Biochemist: The target is a cobalamin B12-binding domain-containing protein from Priestia.

Target sequence: MLQRNRALLFCIEGEEHYLGIKMIAGLMREQGWEVKNLGANLPLPFALKSIERWDPDVVYLSISQVQLLPDLQKYIAEIESMPQHPLVLVGSRLLNTHDLSASGSSKIIFINHIQAFKD

Starting minibinder: DEIPVGDGAVIRDGRLTLRREKDYILARYSVRAGPEDGDPSASLSFTIVWRPPADDREAQRAAEAEAKELAKRVIRVFARARRQ

The predicted pose of the binder on its target:
Amino acid sequence: MLQRNRALLFCIEGEEHYLGIKMIAGLMREQGWEVKNLGANLPLPFALKSIERWDPDVVYLSISQVQLLPDLQKYIAEIESMPQHPLVLVGSRLLNTHDLSASGSSKIIFINHIQAFKD
Amino acid sequence: DEIPVGDGAVIRDGRLTLRREKDYILARYSVRAGPEDGDPSASLSFTIVWRPPADDREAQRAAEAEAKELAKRVIRVFARARRQ
């Protein structure tokens, strides 16, 4: 039986470095997930519409530029307000902490490293 | 040492590092995960950032409990524990 596990992946608006979400999408497909990778530079209204329409279990956001952290906070706040309540993961190697506290949201999960092992 | 996460998978070798910054708490968690009776199928590290709930000791306990619960959810995304 196919278990429905859906992941939506994208880079927030202004972020063009999409290789990371492409690699994560492949990893999640390897684990049996159904994946929609919407690519780089995705405006918030389109992200919210995609979440509403497809109802993913996981939303994986990618960000690599520190100046986009205020925009990231806006994405997380809007997605957290949706009735779907997907698990929001942020793919980033940013560990700059001064802008992270400005969110006012409860918490943010940053994925720093993932290594899946083959059998 | 091992924390079951369902579906025949466990979290092991969990390491929690807690660091207080000016306006938030960083809880970094590193784990290995995989089948209960086999070699690990994944290693993960992730960071939870949130506002401090109280003093450092309470924050550490809360962060550890939350990190363990979130680790179970994240493991289900990336671990191959149910691959048969």
């Amino acid at each position: 039986m196919l278990q429905r596990n859906r992941a939506l992946l994208f880079c927030i608006e202004g972020e063009e470095h999409y290789l990371g979400i492409k690699m994560i999408a492949g990893l999640m497909r390897e684990q049996g997930w159904e994946v929609k990778n919407l690519g780089a530079n995705l405006p918030l209204p389109f992200a919210l519409k995609s979440i509403e329409r497809w109802d993913p279990d996981v939303v994986y956001l990618s960000i690599s530029q520190v100046q986009l952290l205020p925009d990231l906070q806006k994405y997380i706040a809007e997605i957290e307000s949706m009735p779907q309540h997907p698990l929001v993961l942020v793919g980033s190697r940013l560990l700059n902490t001064h802008d992270l506290s400005a969110s006012g949201s409860s918490k943010i999960i940053f994925i720093n490293h993932i290594q899946a092992f083959k059998d | 040492d091992e924390i079951p996460v369902g579906d025949g998978a466990v979290i092991r070798d969990g390491r929690l590092t807690l660091r207080r910054e000016k306006d938030y708490i960083l809880a970094r968690y590193s784990v290995r995960a995989g089948p209960e009776d086999g070699d690990p199928s994944a290693s993960l590290s992730f960071t939870i950032v949130w506002r401090p709930p109280a003093d450092d000791r309470e924050a550490q306990r809360a962060a550890e409990a939350e990190a363990k619960e979130l680790a179970k959810r994240v493991i289900r995304v990336f671990a191959r524990a149910r691959r048969q």

All structures and binding effects here are predictions, not measurements, and may be mistaken. What do the binder mutations Tyr24→Lys and Val49→Ala do in the first round?

Structural biologist: They come out far ahead in the prediction, and both carry forward. Tyr24 hydrogen-bonds to the backbone of target Thr97 and rests against Thr97 and Ser101, whereas lysine only grazes Asp99 and Leu100. Ala49 keeps the backbone bond to target Ile108 but gives up valine's contacts with Leu100 and Phe110. Elsewhere, binder Ala63 and Ala67 gain contacts with target Lys107, while binder Arg51 loses its bond to target Ser101. Perhaps the helix settles better, but neither mutation can take the credit alone.

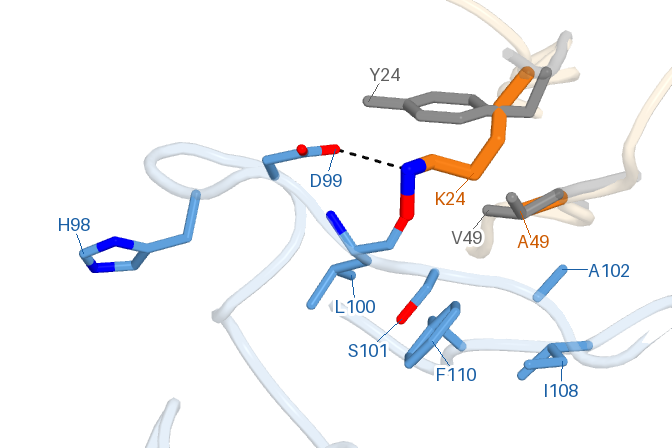
Tyr24→Lys and Val49→Ala, with old side chains gray, new ones orange, and target residues, including Leu100, Ile108 and Phe110, blue. Here and below, any dashes link polar atoms that lie close in one sampled model; the text follows the consensus of the predictions, so the two can differ.

Biochemist: What about Ala42→Ser with Ala49→Val?

Structural biologist: That scores about level with the best design so far, so neither is kept. Position 42 hardly reaches the target with either residue. Valine regains contact with target Phe110 without evident benefit, hinting that the earlier gain did not depend on alanine.

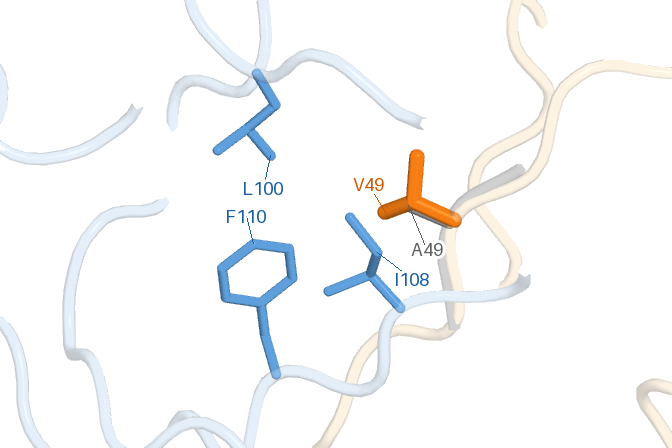
Ala49→Val beside target Leu100, Ile108 and Phe110.

Biochemist: And Leu44→Glu with Ile48→Phe?

Structural biologist: The pair falls far behind in the prediction, with no reliable bound arrangement. In the best design so far, Leu44 lies against target Ile114, and Ile48 against target Lys107 and Ile109. Glutamate would put a charge into a greasy contact, and phenylalanine may be too bulky.

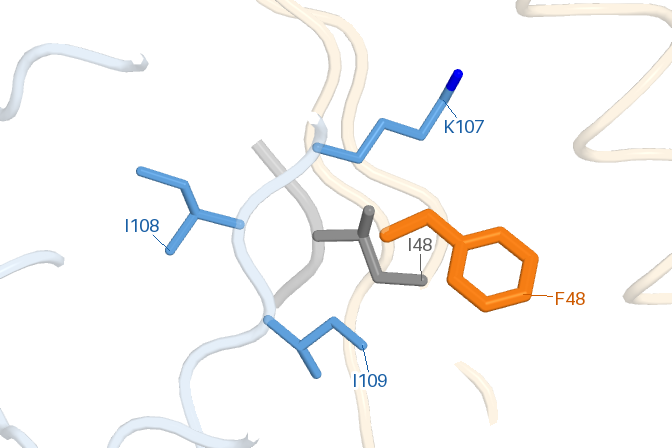
Ile48→Phe overlaid on the earlier pose, with target Lys107, Ile108 and Ile109.

Biochemist: How do Ser41→Thr and Arg82→Met fare?

Structural biologist: They score far below the best design so far. Ser41 pairs its backbone with target Phe117, and threonine loses that bond; position 82 only brushes target Gln31 either way. Binder Val77, Phe78 and Arg80 also lose hydrogen bonds, which new contacts elsewhere apparently cannot offset.

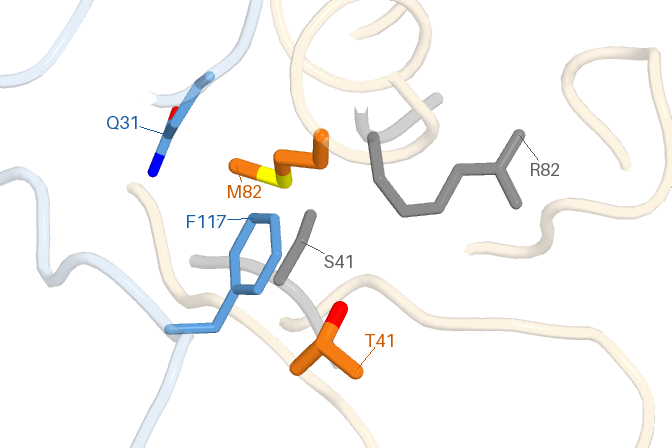
Ser41→Thr and Arg82→Met with target Phe117 and Gln31.

Biochemist: What happens with Arg51→Leu and Ala81→Thr?

Structural biologist: This is expected to be a much weaker binder. Leucine settles against target Gly104, which arginine only skims, while Thr81 loses alanine's faint touch on target Gln31. Binder Arg80 also loses its hydrogen bond to target Asn5. These small changes don't explain so large a drop.

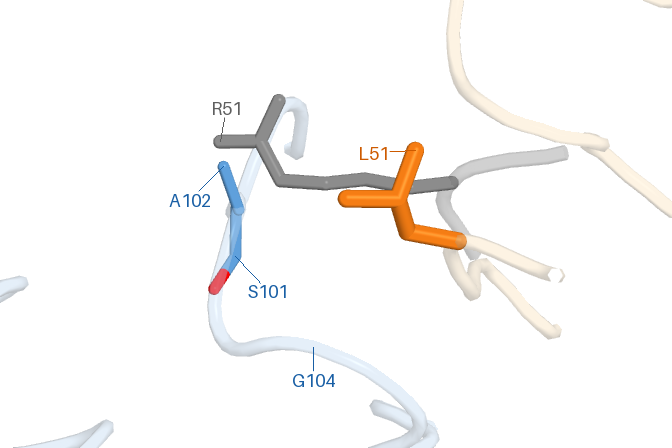
Arg51→Leu near target Ser101, Ala102 and Gly104.

Biochemist: And Glu66→Pro with Arg83→Leu?

Structural biologist: They come out far behind in the prediction, and the binder's placement becomes uncertain. Glu66 forms a salt bridge with target Lys107, and Arg83 hydrogen-bonds to the backbone of target Glu30. The replacements remove both charges, and proline probably disrupts the binder's helix too.

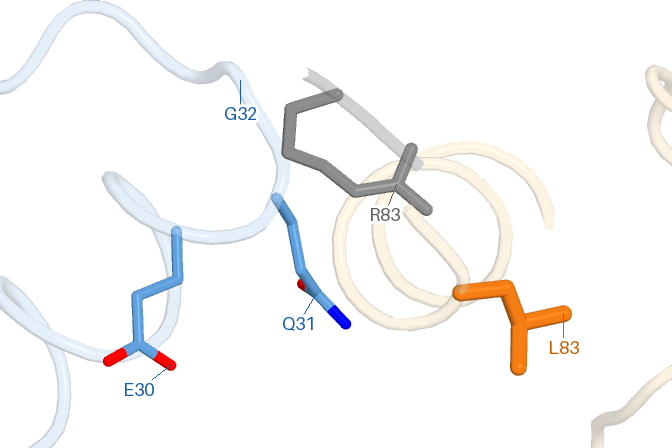
Arg83→Leu overlaid on the earlier pose, with target Glu30, Gln31 and Gly32.

Biochemist: What does the round with Asp7→Thr and Arg73→Met give?

Structural biologist: It scores far below the best design so far, without a dependable pose. Asp7 scarcely meets target Met1, while Arg73 leans on target Leu87. Methionine could in principle do that too, so the contacts leave the cause unclear.

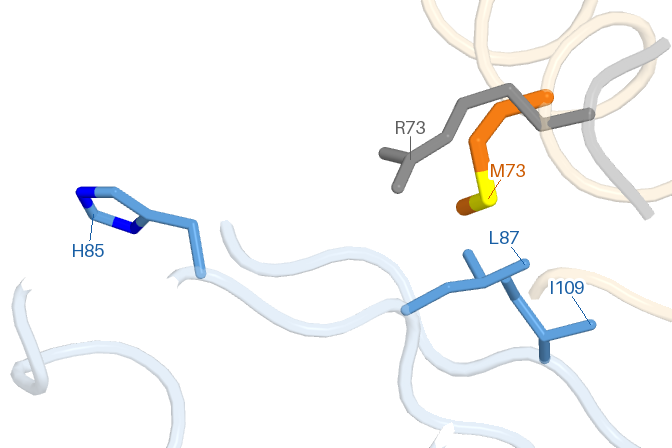
Arg73→Met overlaid on the earlier pose, with target His85, Leu87 and Ile109.

Biochemist: How about Asp7→Phe and Arg51→Phe?

Structural biologist: A much weaker binder is expected, and no convincing complex emerges. Both original residues make only glancing contact with the target. Swapping charged loop residues for oily rings might disturb the binder itself, though the contacts cannot show that.

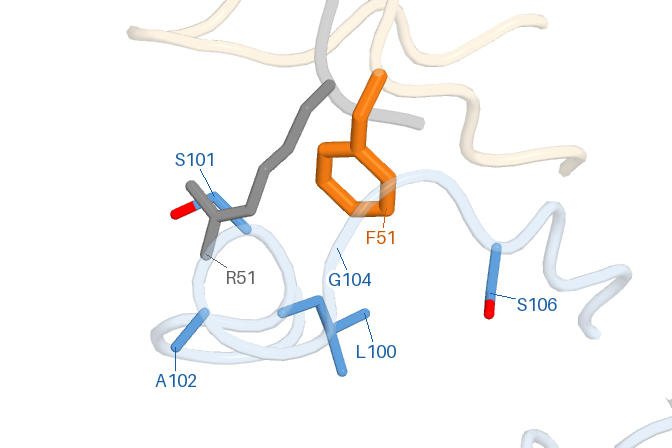
Arg51→Phe near target Leu100, Ser101, Ala102 and Gly104.

Biochemist: And Ser41→Trp with Thr47→Phe?

Structural biologist: The prediction puts them far behind and cannot place the binder securely. Ser41 and Thr47 pair their backbones with target Phe117 and Phe110, respectively, and the threonine also touches target Leu95 and hydrogen-bonds to Asn112. Large rings may crowd this strand pairing, and phenylalanine has no hydroxyl to offer.

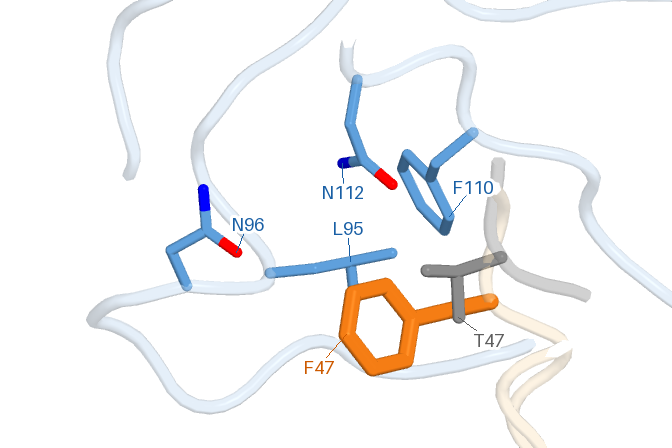
Thr47→Phe overlaid on the earlier pose, with target Leu95, Phe110 and Asn112.

Biochemist: What follows from Ile48→Gly and Arg83→Lys?

Structural biologist: The variant scores far below the best design so far, with its docking unresolved. Glycine removes the side chain that meets target Lys107 and Ile109, and may loosen the strand. Lysine keeps the charge at 83, but may not reproduce arginine's fit against target Glu30, Gln31 and Gly32.

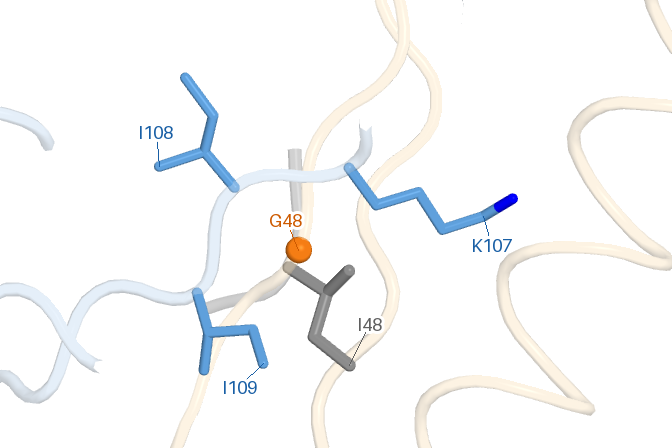
Ile48→Gly overlaid on the earlier pose, with target Lys107, Ile108 and Ile109.

Biochemist: What about Phe46→Tyr together with Phe78→Tyr?

Structural biologist: They land far behind in the prediction, with no trustworthy pose. Phe46 sits on target Ile111, and Phe78 nestles among target Leu27, Met28, Leu89 and Ile114. Each mutation adds just a hydroxyl, but burying a polar group among hydrophobic side chains is plausibly costly at either site.

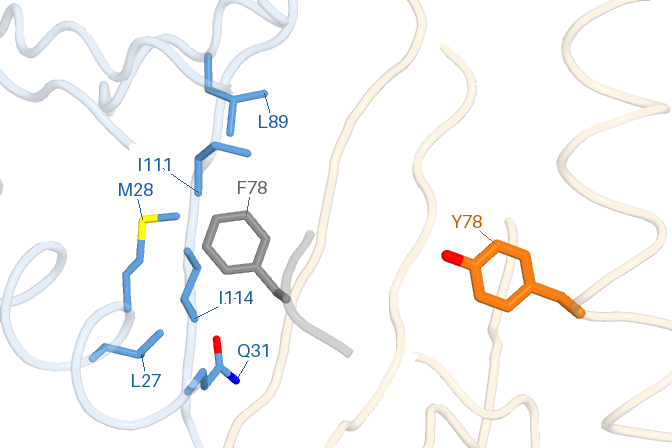
Phe78→Tyr overlaid on the earlier pose, with target Leu27, Met28, Leu89 and Ile114.

Biochemist: And Ser45→Tyr with Leu70→Arg?

Structural biologist: Binding is expected to be much weaker. Tyr45 keeps the backbone bond to target His113 but loses the one to Asn112. Arg70 trades leucine's contacts with target Lys107 and Ile109 for a salt bridge to target Glu80. Binder Ile48, Ala63 and Ala67 also let go of Lys107, so the new charge pair seems a poor exchange for that packing.

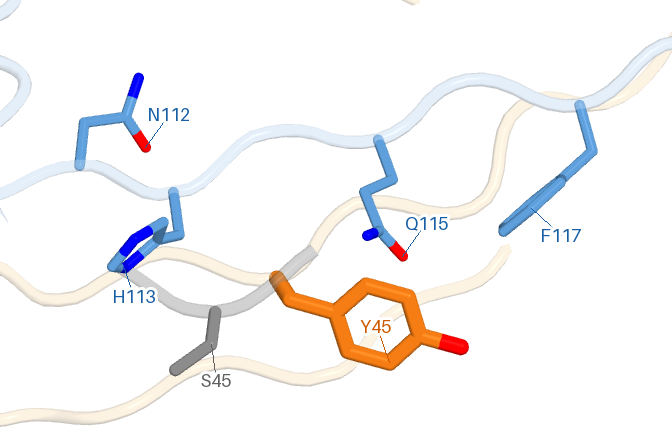
Ser45→Tyr beside target Asn112, His113, Gln115 and Phe117.

Biochemist: How do Ile48→Val and Arg51→Ile do?

Structural biologist: They score far below the best design so far, and the bound position is uncertain. Valine offers one carbon less to target Lys107 and Ile109, while Arg51 only skirts the target loop around Ala102. Either reduced packing or an altered binder loop could be responsible.

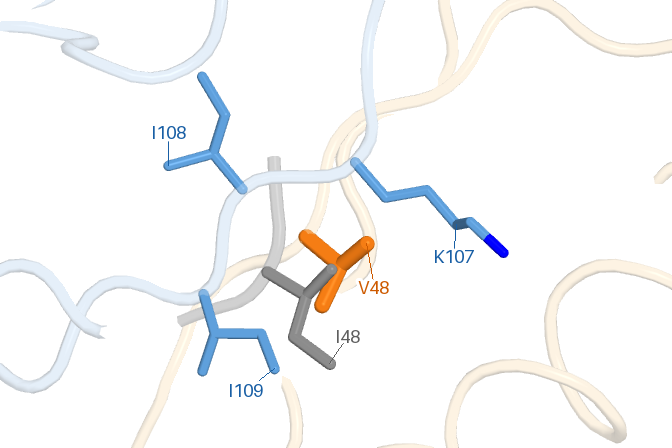
Ile48→Val beside target Lys107, Ile108 and Ile109.

Biochemist: What about Lys24→Phe with Ala49→Val?

Structural biologist: This comes out ahead in the prediction and becomes the best design so far, with both mutations kept. Phe24 presses on target Leu100, which lysine only grazes. Val49 retains the backbone bond to target Ile108 and adds contacts with Thr97, Leu100 and Phe110. Since valine brings no gain alongside Lys24 and Ser42, the ring probably matters, perhaps by forming a shared hydrophobic patch with it.

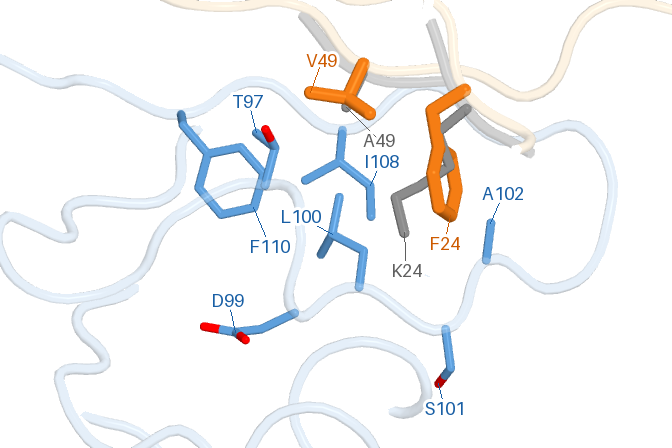
Lys24→Phe and Ala49→Val with target Thr97, Leu100, Ile108 and Phe110.

Biochemist: From there, what do Pro40→Met and Phe46→Lys do?

Structural biologist: They fall far behind in the prediction, leaving no credible pose. Pro40 has little contact with target Phe117, though it may shape the binder's loop. Lysine puts a charge where Phe46 covers target Ile111, a likely mismatch.

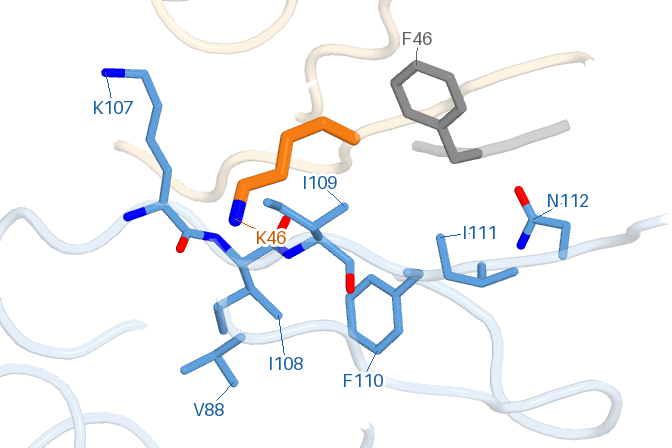
Phe46→Lys overlaid on the earlier pose, with target Ile109, Phe110 and Ile111.

Biochemist: And Asp39→Tyr with Phe46→Trp?

Structural biologist: That is expected to be a much weaker binder, with no settled placement. Asp39 only brushes target Asp119. Tryptophan keeps position 46 aromatic, but its larger ring may not fit against target Ile111.

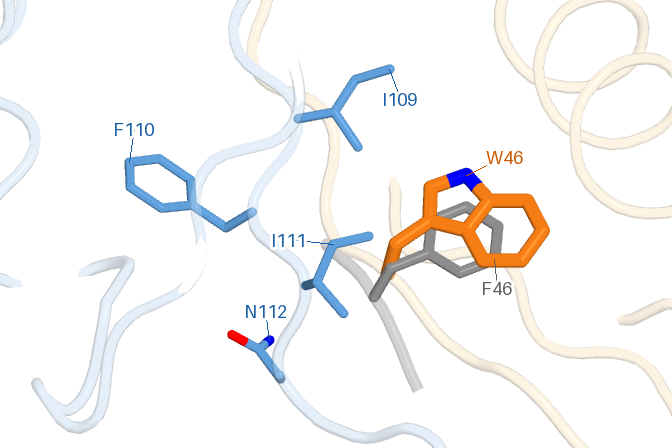
Phe46→Trp beside target Ile109, Phe110, Ile111 and Asn112.

Biochemist: What happens with Pro40→Met and Ile48→Leu?

Structural biologist: The pair scores far below the best design so far and cannot be docked with confidence. Leucine branches differently from isoleucine, which may spoil the fit against target Lys107 and Ile109. However, both variants containing Pro40→Met fare badly, so losing proline could also explain it.

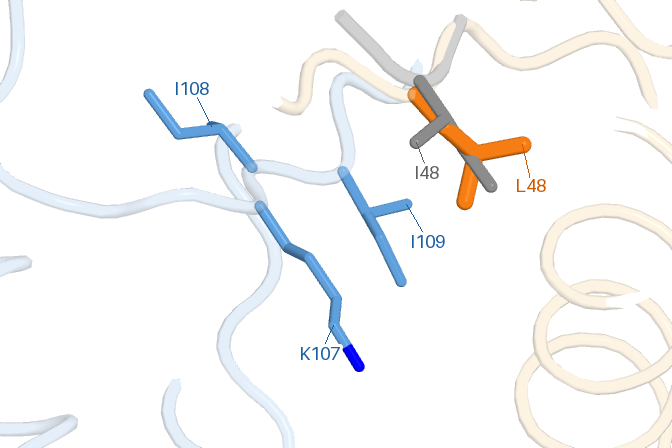
Ile48→Leu beside target Lys107, Ile108 and Ile109.

Biochemist: How about Arg51→Ala and Phe78→Tyr?

Structural biologist: The prediction leaves them far behind, without a reliable complex. Tyrosine again brings a hydroxyl toward target Met28, Leu89 and Ile114. Arg51 hardly touches target Ala102 and Gly104, yet every variant replacing it drops sharply, so the blame cannot be assigned.

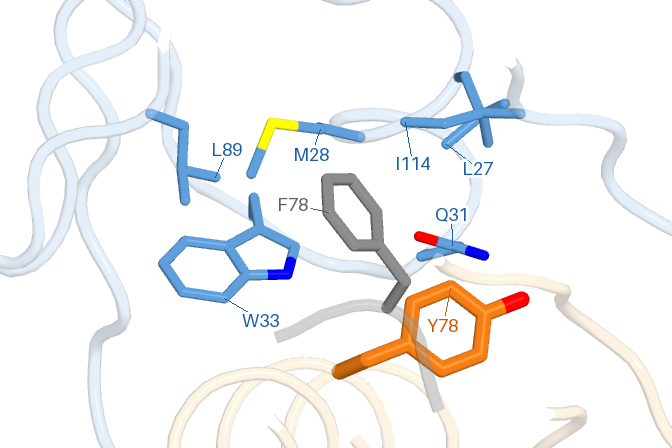
Phe78→Tyr overlaid on the earlier pose, with target Met28, Leu89 and Ile114.

Biochemist: And Leu44→Phe with Arg80→Tyr?

Structural biologist: Much weaker binding is expected, and the pose is in doubt. Phenylalanine may crowd target Ile114 where leucine fits, and tyrosine may not preserve Arg80's hydrogen bond to target Asn5. Neither mutation is kept.

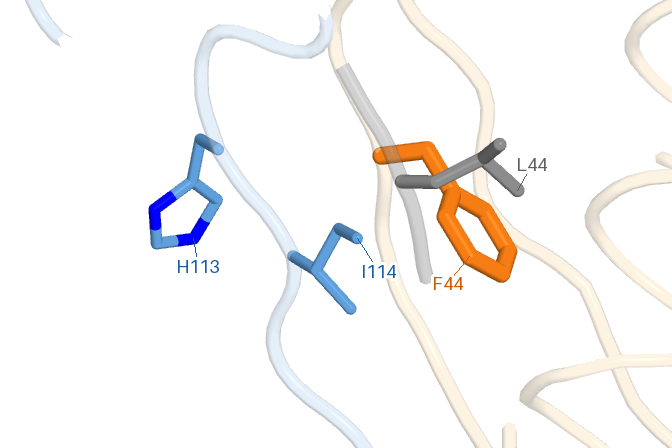
Leu44→Phe beside target His113 and Ile114.

Biochemist: Which design is best overall?

Structural biologist: The one with Phe24 and Val49: DEIPVGDGAVIRDGRLTLRREKDFILARYSVRAGPEDGDPSASLSFTIVWRPPADDREAQRAAEAEAKELAKRVIRVFARARRQ

It scores far above the start, with a confidently predicted interface. Because position 49 is back to valine, the only net mutation is Tyr24→Phe. That isolates the removal of one hydroxyl: the ring gives up a hydrogen bond to target Thr97 and lies against Leu100, suggesting that nonpolar contact suits this spot better.

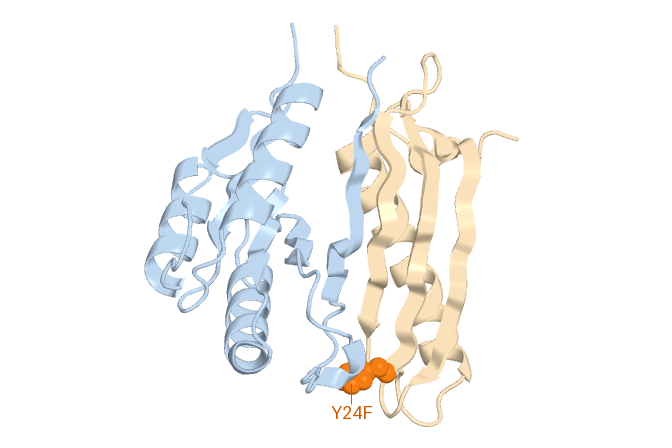
The final complex, with the target pale blue, the binder pale orange and the Tyr24→Phe side chain as orange spheres.

Biochemist: So what does this target want from a binder?

Structural biologist: The predictions favor a strand that pairs with the target's stretch from Ile108 to Phe117, through the backbones of binder Ser41, Ser43, Ser45, Thr47 and Val49. Small polar side chains appear to suit 41, 45 and 47. Closely fitted hydrophobic residues surround this pairing: binder Leu44 on target Ile114, Phe46 on Ile111, Ile48 on Ile109, and Phe24 with Val49 on Leu100.

On the binder's helix, they favor Phe78 against target Met28, Leu89 and Ile114. Target Lys107 is met both by a nonpolar residue, binder Leu70, and by an opposite charge, binder Glu66.

They disfavor charges or hydroxyls in the hydrophobic contacts, resized side chains along the strand, proline in the helix, and replacing binder Arg51 or Pro40 despite their sparse contacts. Those warnings all come from paired mutations, so each is tentative for any single position.